Scientist: The target is a non-specific serine/threonine protein kinase from Amphibalanus amphitrite, possibly just one domain of it: MAGLPDRLSAVPQKMLNVSATGATDPDQVLIDLQRELWSRGIVLKQKGYTLRGKVADPLGKAKMSFELEVCMIQSLNVVGIRRKRLEGDAWCYKRICEQVLRLAGQQTAV

The starting binder is a nanobody: QVQLQESGGGLVQAGGSLRLSCAASGNSISNYSMGWYRQAPGKEREFVAAIISSGITFYADSVKGRFTISRDNAKNTVYLQMNSLKPEDTAVYYCASDWSDYWGQGTQVTVSS

Predicted starting complex, target first:
């Protein structure tokens, strides 16, 4: 992370790694992501609008880590979620991303 | 770098109360999220409660209204107050933090009828 303060970023439009929600409140999306992922056994570290998480196997060894960044999508005037794999298994990452995207689609007003 | 130690488990009769503690060492918990999971024999570990760094709390539906998570930043400790305990609450309870990659040994809670 840069030495600048953590702040809400914006992207011009939806992108491959940035998915739109139907929500307009980025703070509420940040809360909803944490609720969902904690309930799934994924503990998250928050810095500003970025959540970093780790998935471990049942014996506690880390298998994958990732980031989710809550941002604004300017062309749609809605909250977006940028996804980034940091380390570990791509299949674990894909499953987490699918759950996050399903959550975002379900919890946002269309 | 953060070490978590669960305590406060024990045997209690149904309807009783118990307070679990999770003491953290190494760094202050005030900027971090912490929570509790539990695992009964033969079952998967399940989420119980969390308090995120902003102070917002989350609870599993099975414990809402009976359990309260709180933290004391001066003591660097997170608590789980468990009231109206049921036999179904019998499990090993694990403290979790966004600092820790591993579950500790946990503390056993046994609720007898």
């Amino acid at each position: 992370m840069a030495g600048l303060p953590d702040r809400l970023s914006a992207v011009p439009q939806k992108m491959l790694n940035v998915s739109a929600t139907g929500a307009t409140d980025p703070d509420q999306v940040l809360i909803d992501l944490q609720r969902e992922l904690w309930s799934r056994g994924i503990v998250l570290k928050q810095k500003g609008y970025t959540l970093r998480g780790k998935v471990a196997d049942p014996l506690g060894k880390a298998k994958m880590s990732f980031e989710l960044e809550v941002c604004m999508i300017q062309s749609l005037n809605v909250v977006g979620i940028r996804r980034k794999r940091l380390e570990g298994d791509a299949w674990c990452y894909k499953r987490i991303c699918e759950q996050v995207l399903r959550l975002a689609g379900q919890q946002t007003a269309v | 770098q953060v070490q978590l130690q669960e305590s406060g488990g024990g045997l209690v009769q149904a309807g009783g109360s118990l307070r679990l503690s999770c003491a953290a060492s190494g760094n202050s918990i005030s900027n971090y999220s912490m929570g509790w999971y539990r695992q009964a024999p033969g079952k998967e570990r399940e989420f119980v409660a969390a308090i995120i760094s902003s102070g917002i709390t989350f609870y599993a539906d099975s414990v809402k209204g009976r359990f309260t998570i709180s933290r004391d930043n001066a003591k660097n400790t997170v608590y789980l107050q468990m009231n109206s305990l049921k036999p179904e609450d019998t499990a090993v309870y694990y403290c979790a933090s966004d600092w820790s990659d591993y579950w500790g040994q946990g503390t056993q809670v046994t609720v007898s009828s």

With each chain numbered sequentially, where do they meet?

Colleague: The target presents a helix bearing Ile31, Gln34, Arg35 and Trp38, and strands bearing Val43, Leu44, Lys45, Gln46 and Lys54. The nanobody surrounds Trp38 with Ser33, Tyr37, Phe47 and Ala50, while its CDR2 lies along the helix and its CDR3 meets the strands. All the structures and outcomes here are predictions, with no affinity measurements behind them.

Scientist: The first trial combines Phe58→Asp in CDR2 with Ser97→Trp in CDR3. How does it fare?

Colleague: It is a large predicted loss against the baseline, the best design so far. Phe58 covers the target's Ile31, Gln34 and Arg35, while Ser97 only grazes its Val43, and the variant has no reliable binding pose. Removing an aromatic cover or adding bulk could each be responsible.

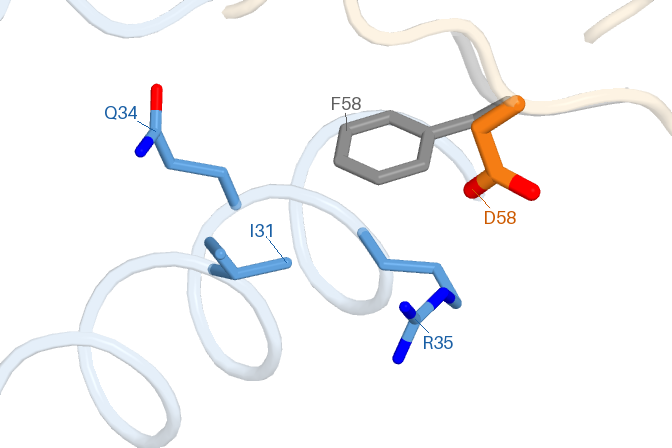
Phe58→Asp overlaid on the baseline pose, with the old side chain gray, the new one orange, and target residues Ile31, Gln34 and Arg35 blue. Each close-up shows one of several predicted models, with close polar atoms joined by dashes; the text follows the consensus of the predictions, so the two can differ.

Scientist: What about Ser33→Thr in CDR1?

Colleague: That is a much poorer predicted binder. Ser33 rests against the target's Trp38, and with threonine the model cannot place the nanobody confidently. There may be no room for even one more methyl group.

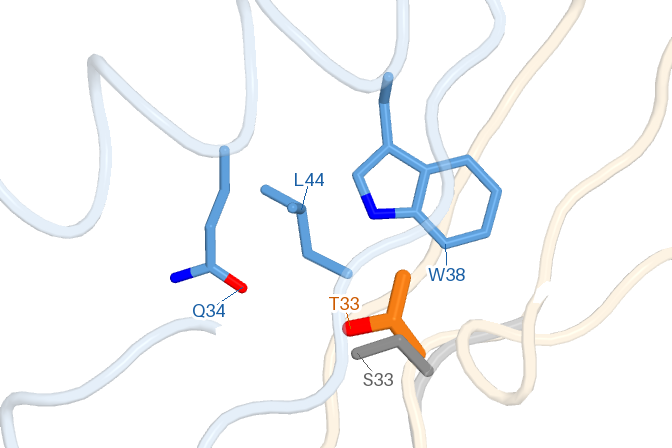
Ser33→Thr overlaid on the baseline pose, near the target's Gln34, Trp38 and Leu44.

Scientist: And Gly35→Asp, in the same loop?

Colleague: By the model, it is far less likely to bind. Gly35 just brushes the target's Trp38, and aspartate leaves the pose uncertain. It probably pushes a charged group into a cramped, largely nonpolar space.

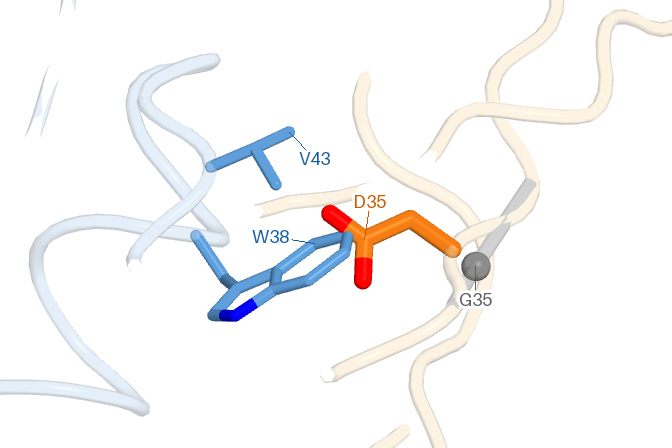
Gly35→Asp overlaid on the baseline pose, beside the target's Trp38 and Val43.

Scientist: What happens with Ala50→Gly in CDR2?

Colleague: Another large predicted loss. Ala50 sits against the target's Trp38, and no dependable pose emerges without its methyl group. Glycine may leave a gap or loosen the backbone.

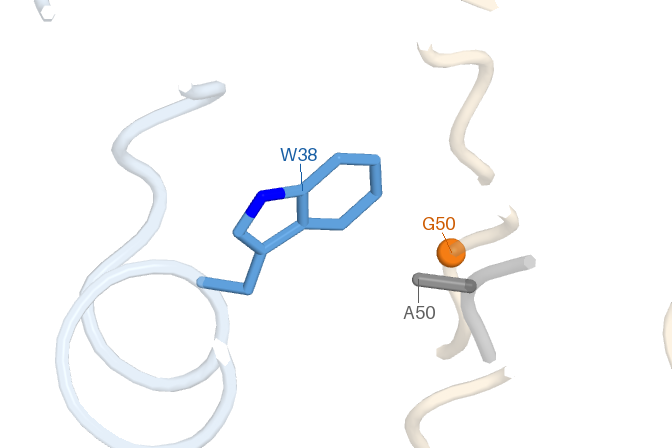
Ala50→Gly beside the target's Trp38.

Scientist: Suppose Gly35→Asp comes with Asp98→Gly in CDR3?

Colleague: The pair makes a poorer predicted binder. Asp98 lies against the target's Leu44 and Lys45, and glycine removes that side chain. The setback is smaller than with Gly35→Asp alone, but neither variant has a trustworthy pose to explain why.

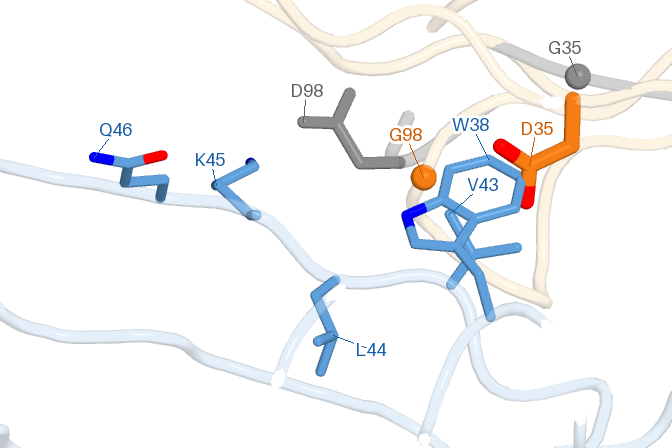
Asp98→Gly and Gly35→Asp overlaid on the baseline pose, with the target's Trp38, Val43, Leu44 and Lys45.

Scientist: How about Tyr32→Ile in CDR1 with Ser97→Thr?

Colleague: That is less likely to bind, by the model. Tyr32 only skims the target's Lys45, as Ser97 does its Val43, and the new pose is uncertain. Such light contacts don't explain the result.

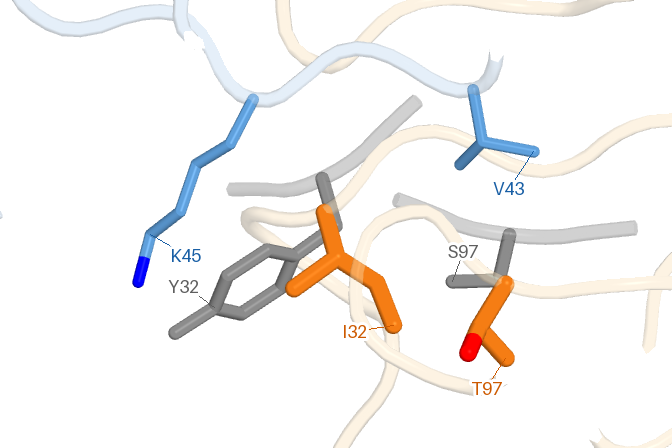
Ser97→Thr and Tyr32→Ile near the target's Val43 and Lys45.

Scientist: What do Gly35→Leu and Asp98→Ala do together?

Colleague: They bring a large predicted loss, with no settled pose. Leucine could crowd the target's Trp38 despite being nonpolar, while alanine shortens the side chain facing its Leu44 and Lys45. Their effects can't be separated.

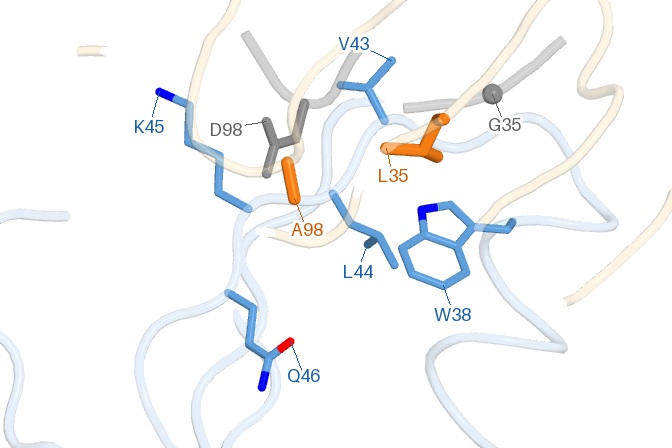
Asp98→Ala and Gly35→Leu with the target's Trp38, Val43, Leu44 and Lys45.

Scientist: And Gly35→Arg with Tyr102→Thr in CDR3?

Colleague: The model makes that much less likely to bind. Tyr102 has only a glancing contact with the target's Gly60, and the variant cannot be placed reliably. Arginine seems hard to fit beside the target's Trp38, though either replacement could contribute.

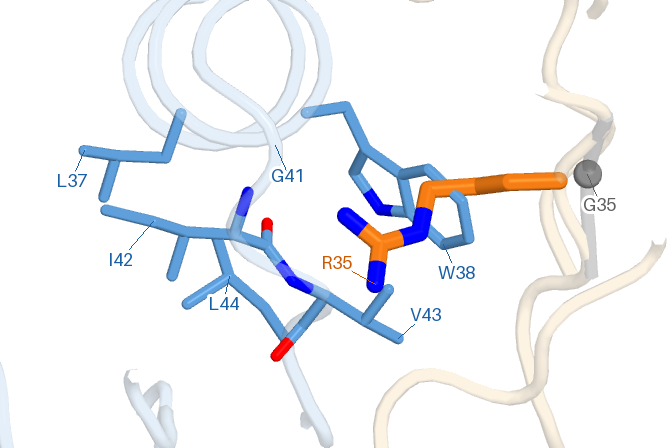
Gly35→Arg overlaid on the baseline pose, among the target's Trp38, Gly41, Val43 and Leu44.

Scientist: What if Gly35→Leu is paired with Asp101→Arg in CDR3?

Colleague: It is a far poorer predicted binder. Asp101 forms a salt bridge with the target's Lys54, so arginine could swap attraction for repulsion. With no convincing pose, and Leu35 present too, that remains a guess.

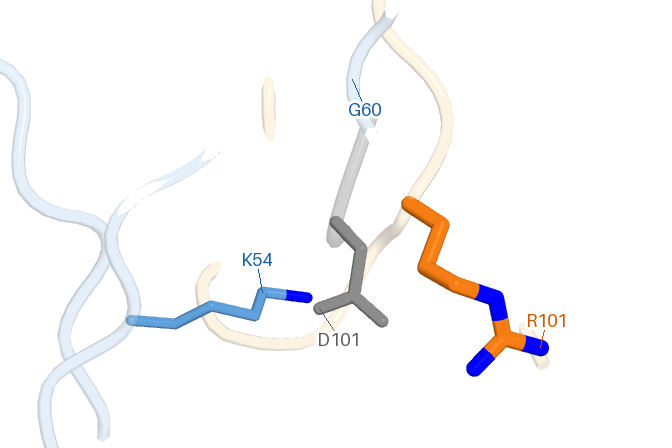
Asp101→Arg near the target's Lys54 and Gly60.

Scientist: How do Asp98→Glu and Trp99→Asp fare, side by side in CDR3?

Colleague: They give a predicted gain, and both enter the baseline. Glu98 touches the target's Lys45 but gives up Asp98's contact with its Leu44, and position 99 makes no lasting contact before or after. The contacts explain little, though extra negative charge might suit this lysine-bearing surface.

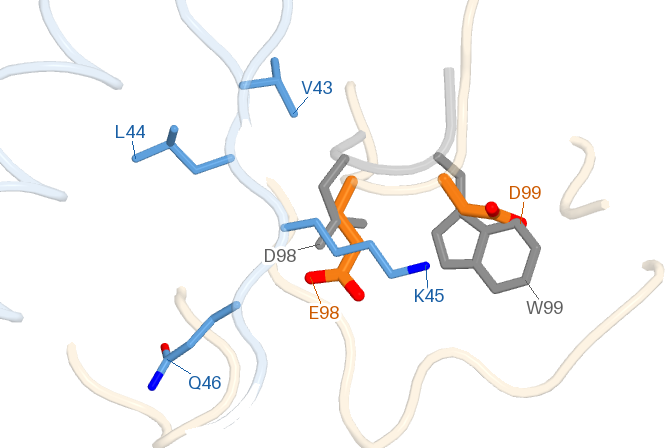
Asp98→Glu and Trp99→Asp near the target's Val43, Leu44, Lys45 and Gln46.

Scientist: What does Tyr32→Asp do on that baseline?

Colleague: It causes a large predicted loss. Tyr32 has no consistent target contact here, yet the pose becomes unreliable with aspartate. An effect on the shape of CDR1 is possible, but the contacts offer no explanation.

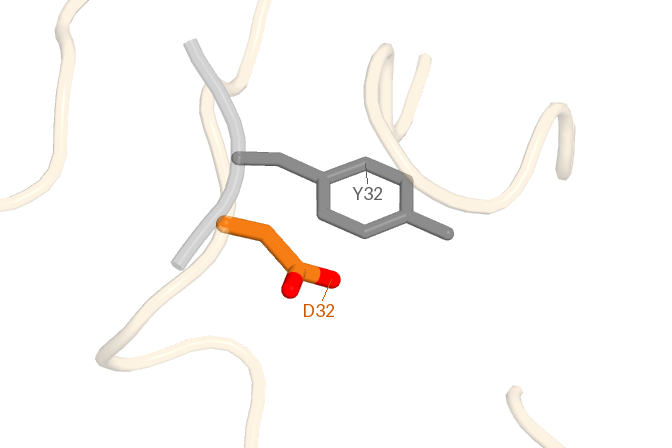
Tyr32→Asp, with no target residue close enough to be drawn.

Scientist: And Asp101→Gln?

Colleague: This is a better predicted binder, so Gln101 is carried forward. Asp101's salt bridge with the target's Lys54 gives way to glutamine resting against that lysine. An exposed salt bridge may be worth little once the cost of shedding water is paid, and a neutral polar side chain may fit more easily.

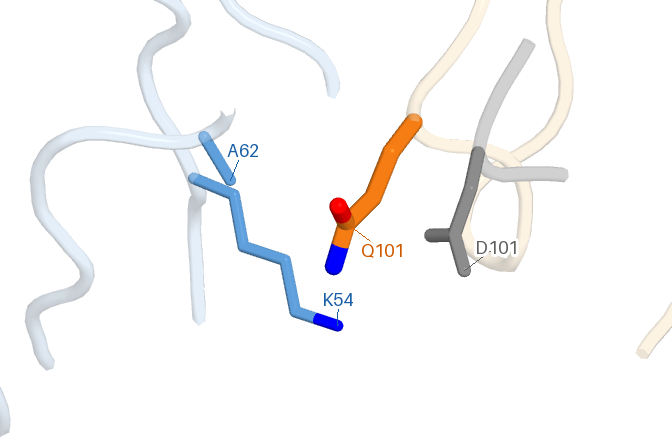
Asp101→Gln with the target's Lys54 and Ala62.

Scientist: What comes of Ser33→Tyr?

Colleague: By the model, the nanobody is far less likely to bind. Serine's snug contact with the target's Trp38 gives way to an uncertain pose. As with threonine, lack of room is a plausible reason.

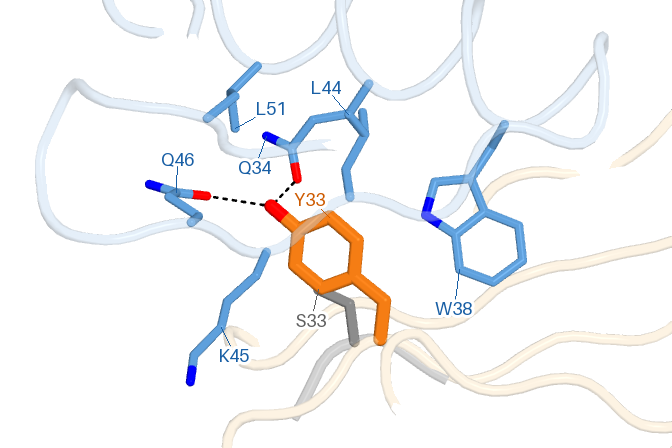
Ser33→Tyr among the target's Gln34, Trp38, Leu44 and Gln46.

Scientist: And Ser33→Met together with Gln101→Phe?

Colleague: That is a large predicted loss, without a credible pose. Methionine adds bulk by the target's Trp38, while phenylalanine removes a polar group beside its Lys54. The result fits a size limit at position 33 without isolating it.

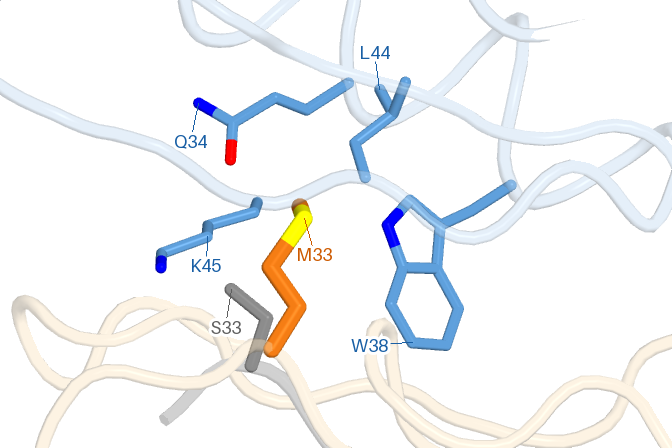
Ser33→Met near the target's Gln34, Trp38, Leu44 and Lys45.

Scientist: What about Tyr32→Asp with Ser53→Thr in CDR2?

Colleague: The pair is more likely to bind, by the model, and joins the baseline. Asp32 now brushes the target's Lys45, and Thr53 leans on its Gln46, where serine makes a hydrogen bond. Elsewhere, the nanobody's Ser33 gains a hydrogen bond to the target's Gln34, and its Ala96 and Glu98 reach the target's Val43, suggesting a small reseating. Tyr32→Asp alone is a predicted loss on the earlier baseline, but both Thr53 and Gln101 are new since then, so neither can take sole credit.

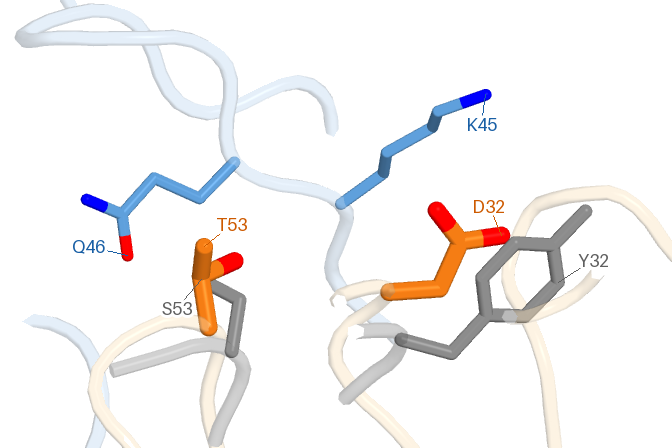
Ser53→Thr and Tyr32→Asp beside the target's Lys45 and Gln46.

Scientist: How does Asp32→Gln fare with Ile52→Met in CDR2?

Colleague: It makes a much poorer predicted binder. Gln32 loses the light contact with the target's Lys45, while Met52 keeps isoleucine's contact with its Gln34 and adds Trp38. The nanobody's Ser33, Ala96 and Glu98 lose their links to the target's Gln34, Val43 and Arg52, respectively. One added contact may come at the expense of the overall fit.

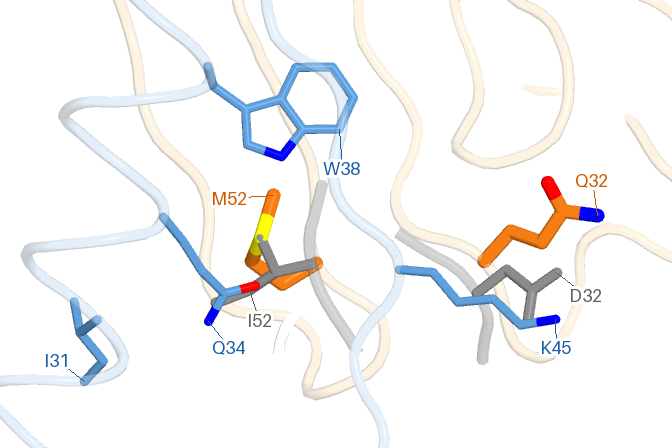
Ile52→Met and Asp32→Gln with the target's Ile31, Gln34, Trp38 and Lys45.

Scientist: What if Glu98→Asp and Gln101→Asp restore those starting residues?

Colleague: The result is a large predicted loss. The aspartates form salt bridges with the target's Lys45 and Lys54, but position 98 no longer reaches its Val43 and Arg52, and position 101 loses the baseline's backbone hydrogen bond with its Lys61. The nanobody's Ser33, Ala96 and Asp99 also let go of the target's Gln34, Val43 and Lys45, respectively. Reach and loop placement appear to matter more than these charge pairs.

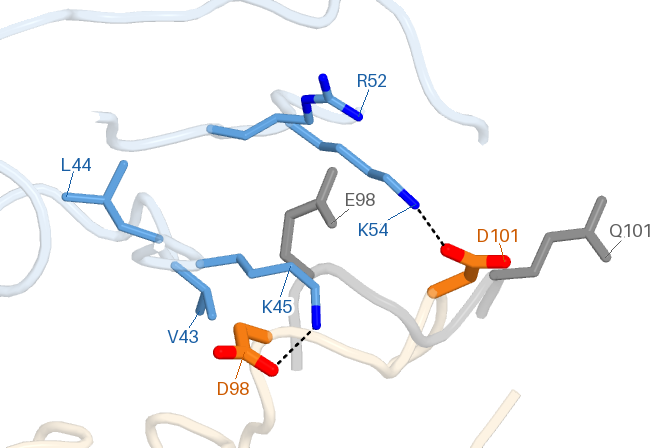
Glu98→Asp and Gln101→Asp with the target's Val43, Lys45, Arg52 and Lys54.

Scientist: And Gln101→Glu with Tyr102→Gln?

Colleague: That design is much less likely to bind, by the model, and its pose is uncertain. In the baseline, Gln101 pairs its backbone with that of the target's Lys61, and Tyr102 lies against the target's Leu59 and Lys61. Adding the charge or removing the ring could unsettle this stretch.

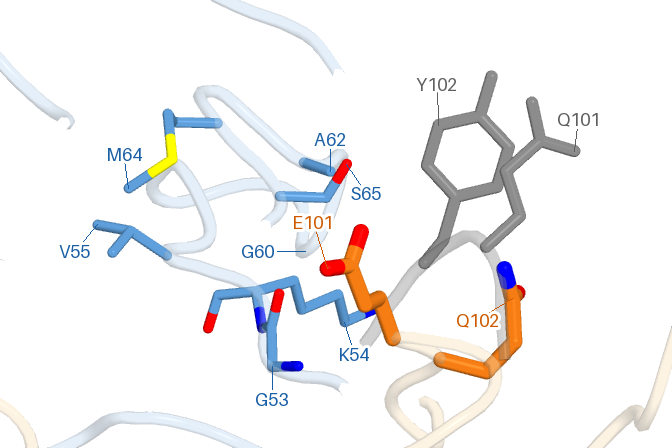
Gln101→Glu and Tyr102→Gln overlaid on the baseline pose, near the target's Lys54, Gly60 and Ala62.

Scientist: What does Ile56→Trp do in CDR2?

Colleague: It yields a far poorer predicted binder. Ile56 makes a nonpolar contact with the target's Ile31, and tryptophan leaves no dependable pose. The ring may be too large or the wrong shape for that spot.

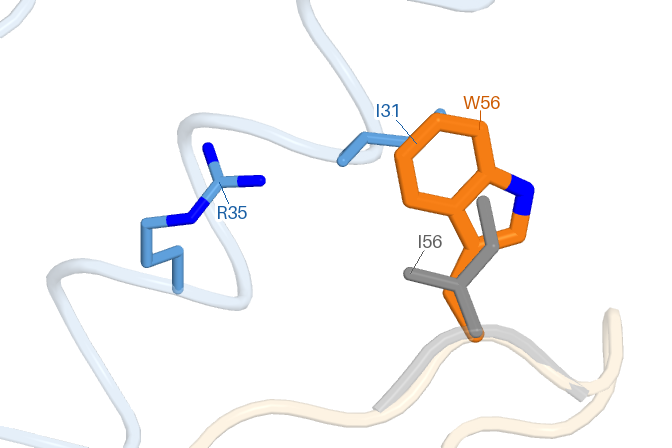
Ile56→Trp overlaid on the baseline pose, beside the target's Ile31 and Arg35.

Scientist: Which design comes out best overall?

Colleague: The one carrying Tyr32→Asp, Ser53→Thr, Asp98→Glu, Trp99→Asp and Asp101→Gln. It is a far better predicted binder than the start, with a confidently modelled interface: QVQLQESGGGLVQAGGSLRLSCAASGNSISNDSMGWYRQAPGKEREFVAAIITSGITFYADSVKGRFTISRDNAKNTVYLQMNSLKPEDTAVYYCASEDSQYWGQGTQVTVSS

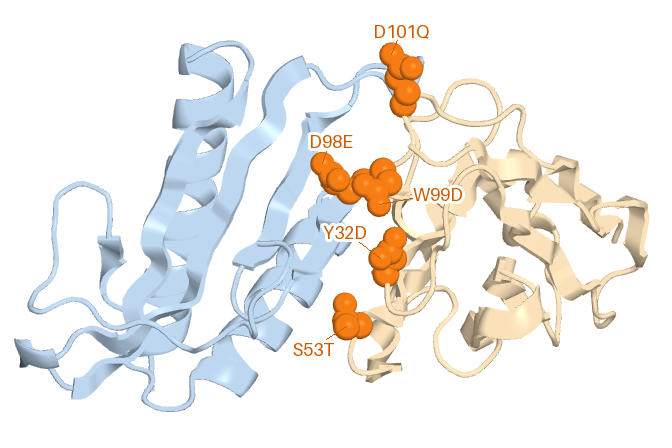
The final complex, with the target pale blue, the nanobody pale orange, and side chains that differ from the start as orange spheres.

Scientist: So what does this target want from a binder?

Colleague: The predictions favor a close fit around the target's Trp38, with small residues at the nanobody's Ser33, Gly35 and Ala50, and aromatic walls from its Tyr37 and Phe47. Tyr37 also hydrogen-bonds to the Trp38 backbone. Along the helix, they favor keeping the nonpolar Ile52, Ile56 and Phe58 against the target's Ile31, Gln34 and Arg35.

On the strands, the favored design sets Thr53 against the target's Gln46, spreads Glu98 from its Val43 to Arg52, and has Asp99 in a salt bridge with its Lys45. Neutral Gln101 and aromatic Tyr102 and Trp103 hold the target's loop from Asp57 to Lys61, partly through backbone hydrogen bonds.

The predictions argue against enlarging nanobody positions 33 or 35, stripping Ala50, putting tryptophan at 56, or pursuing salt bridges at the cost of fit. Asp32 is favored only alongside Thr53 and Gln101, so it should not be assumed to help by itself.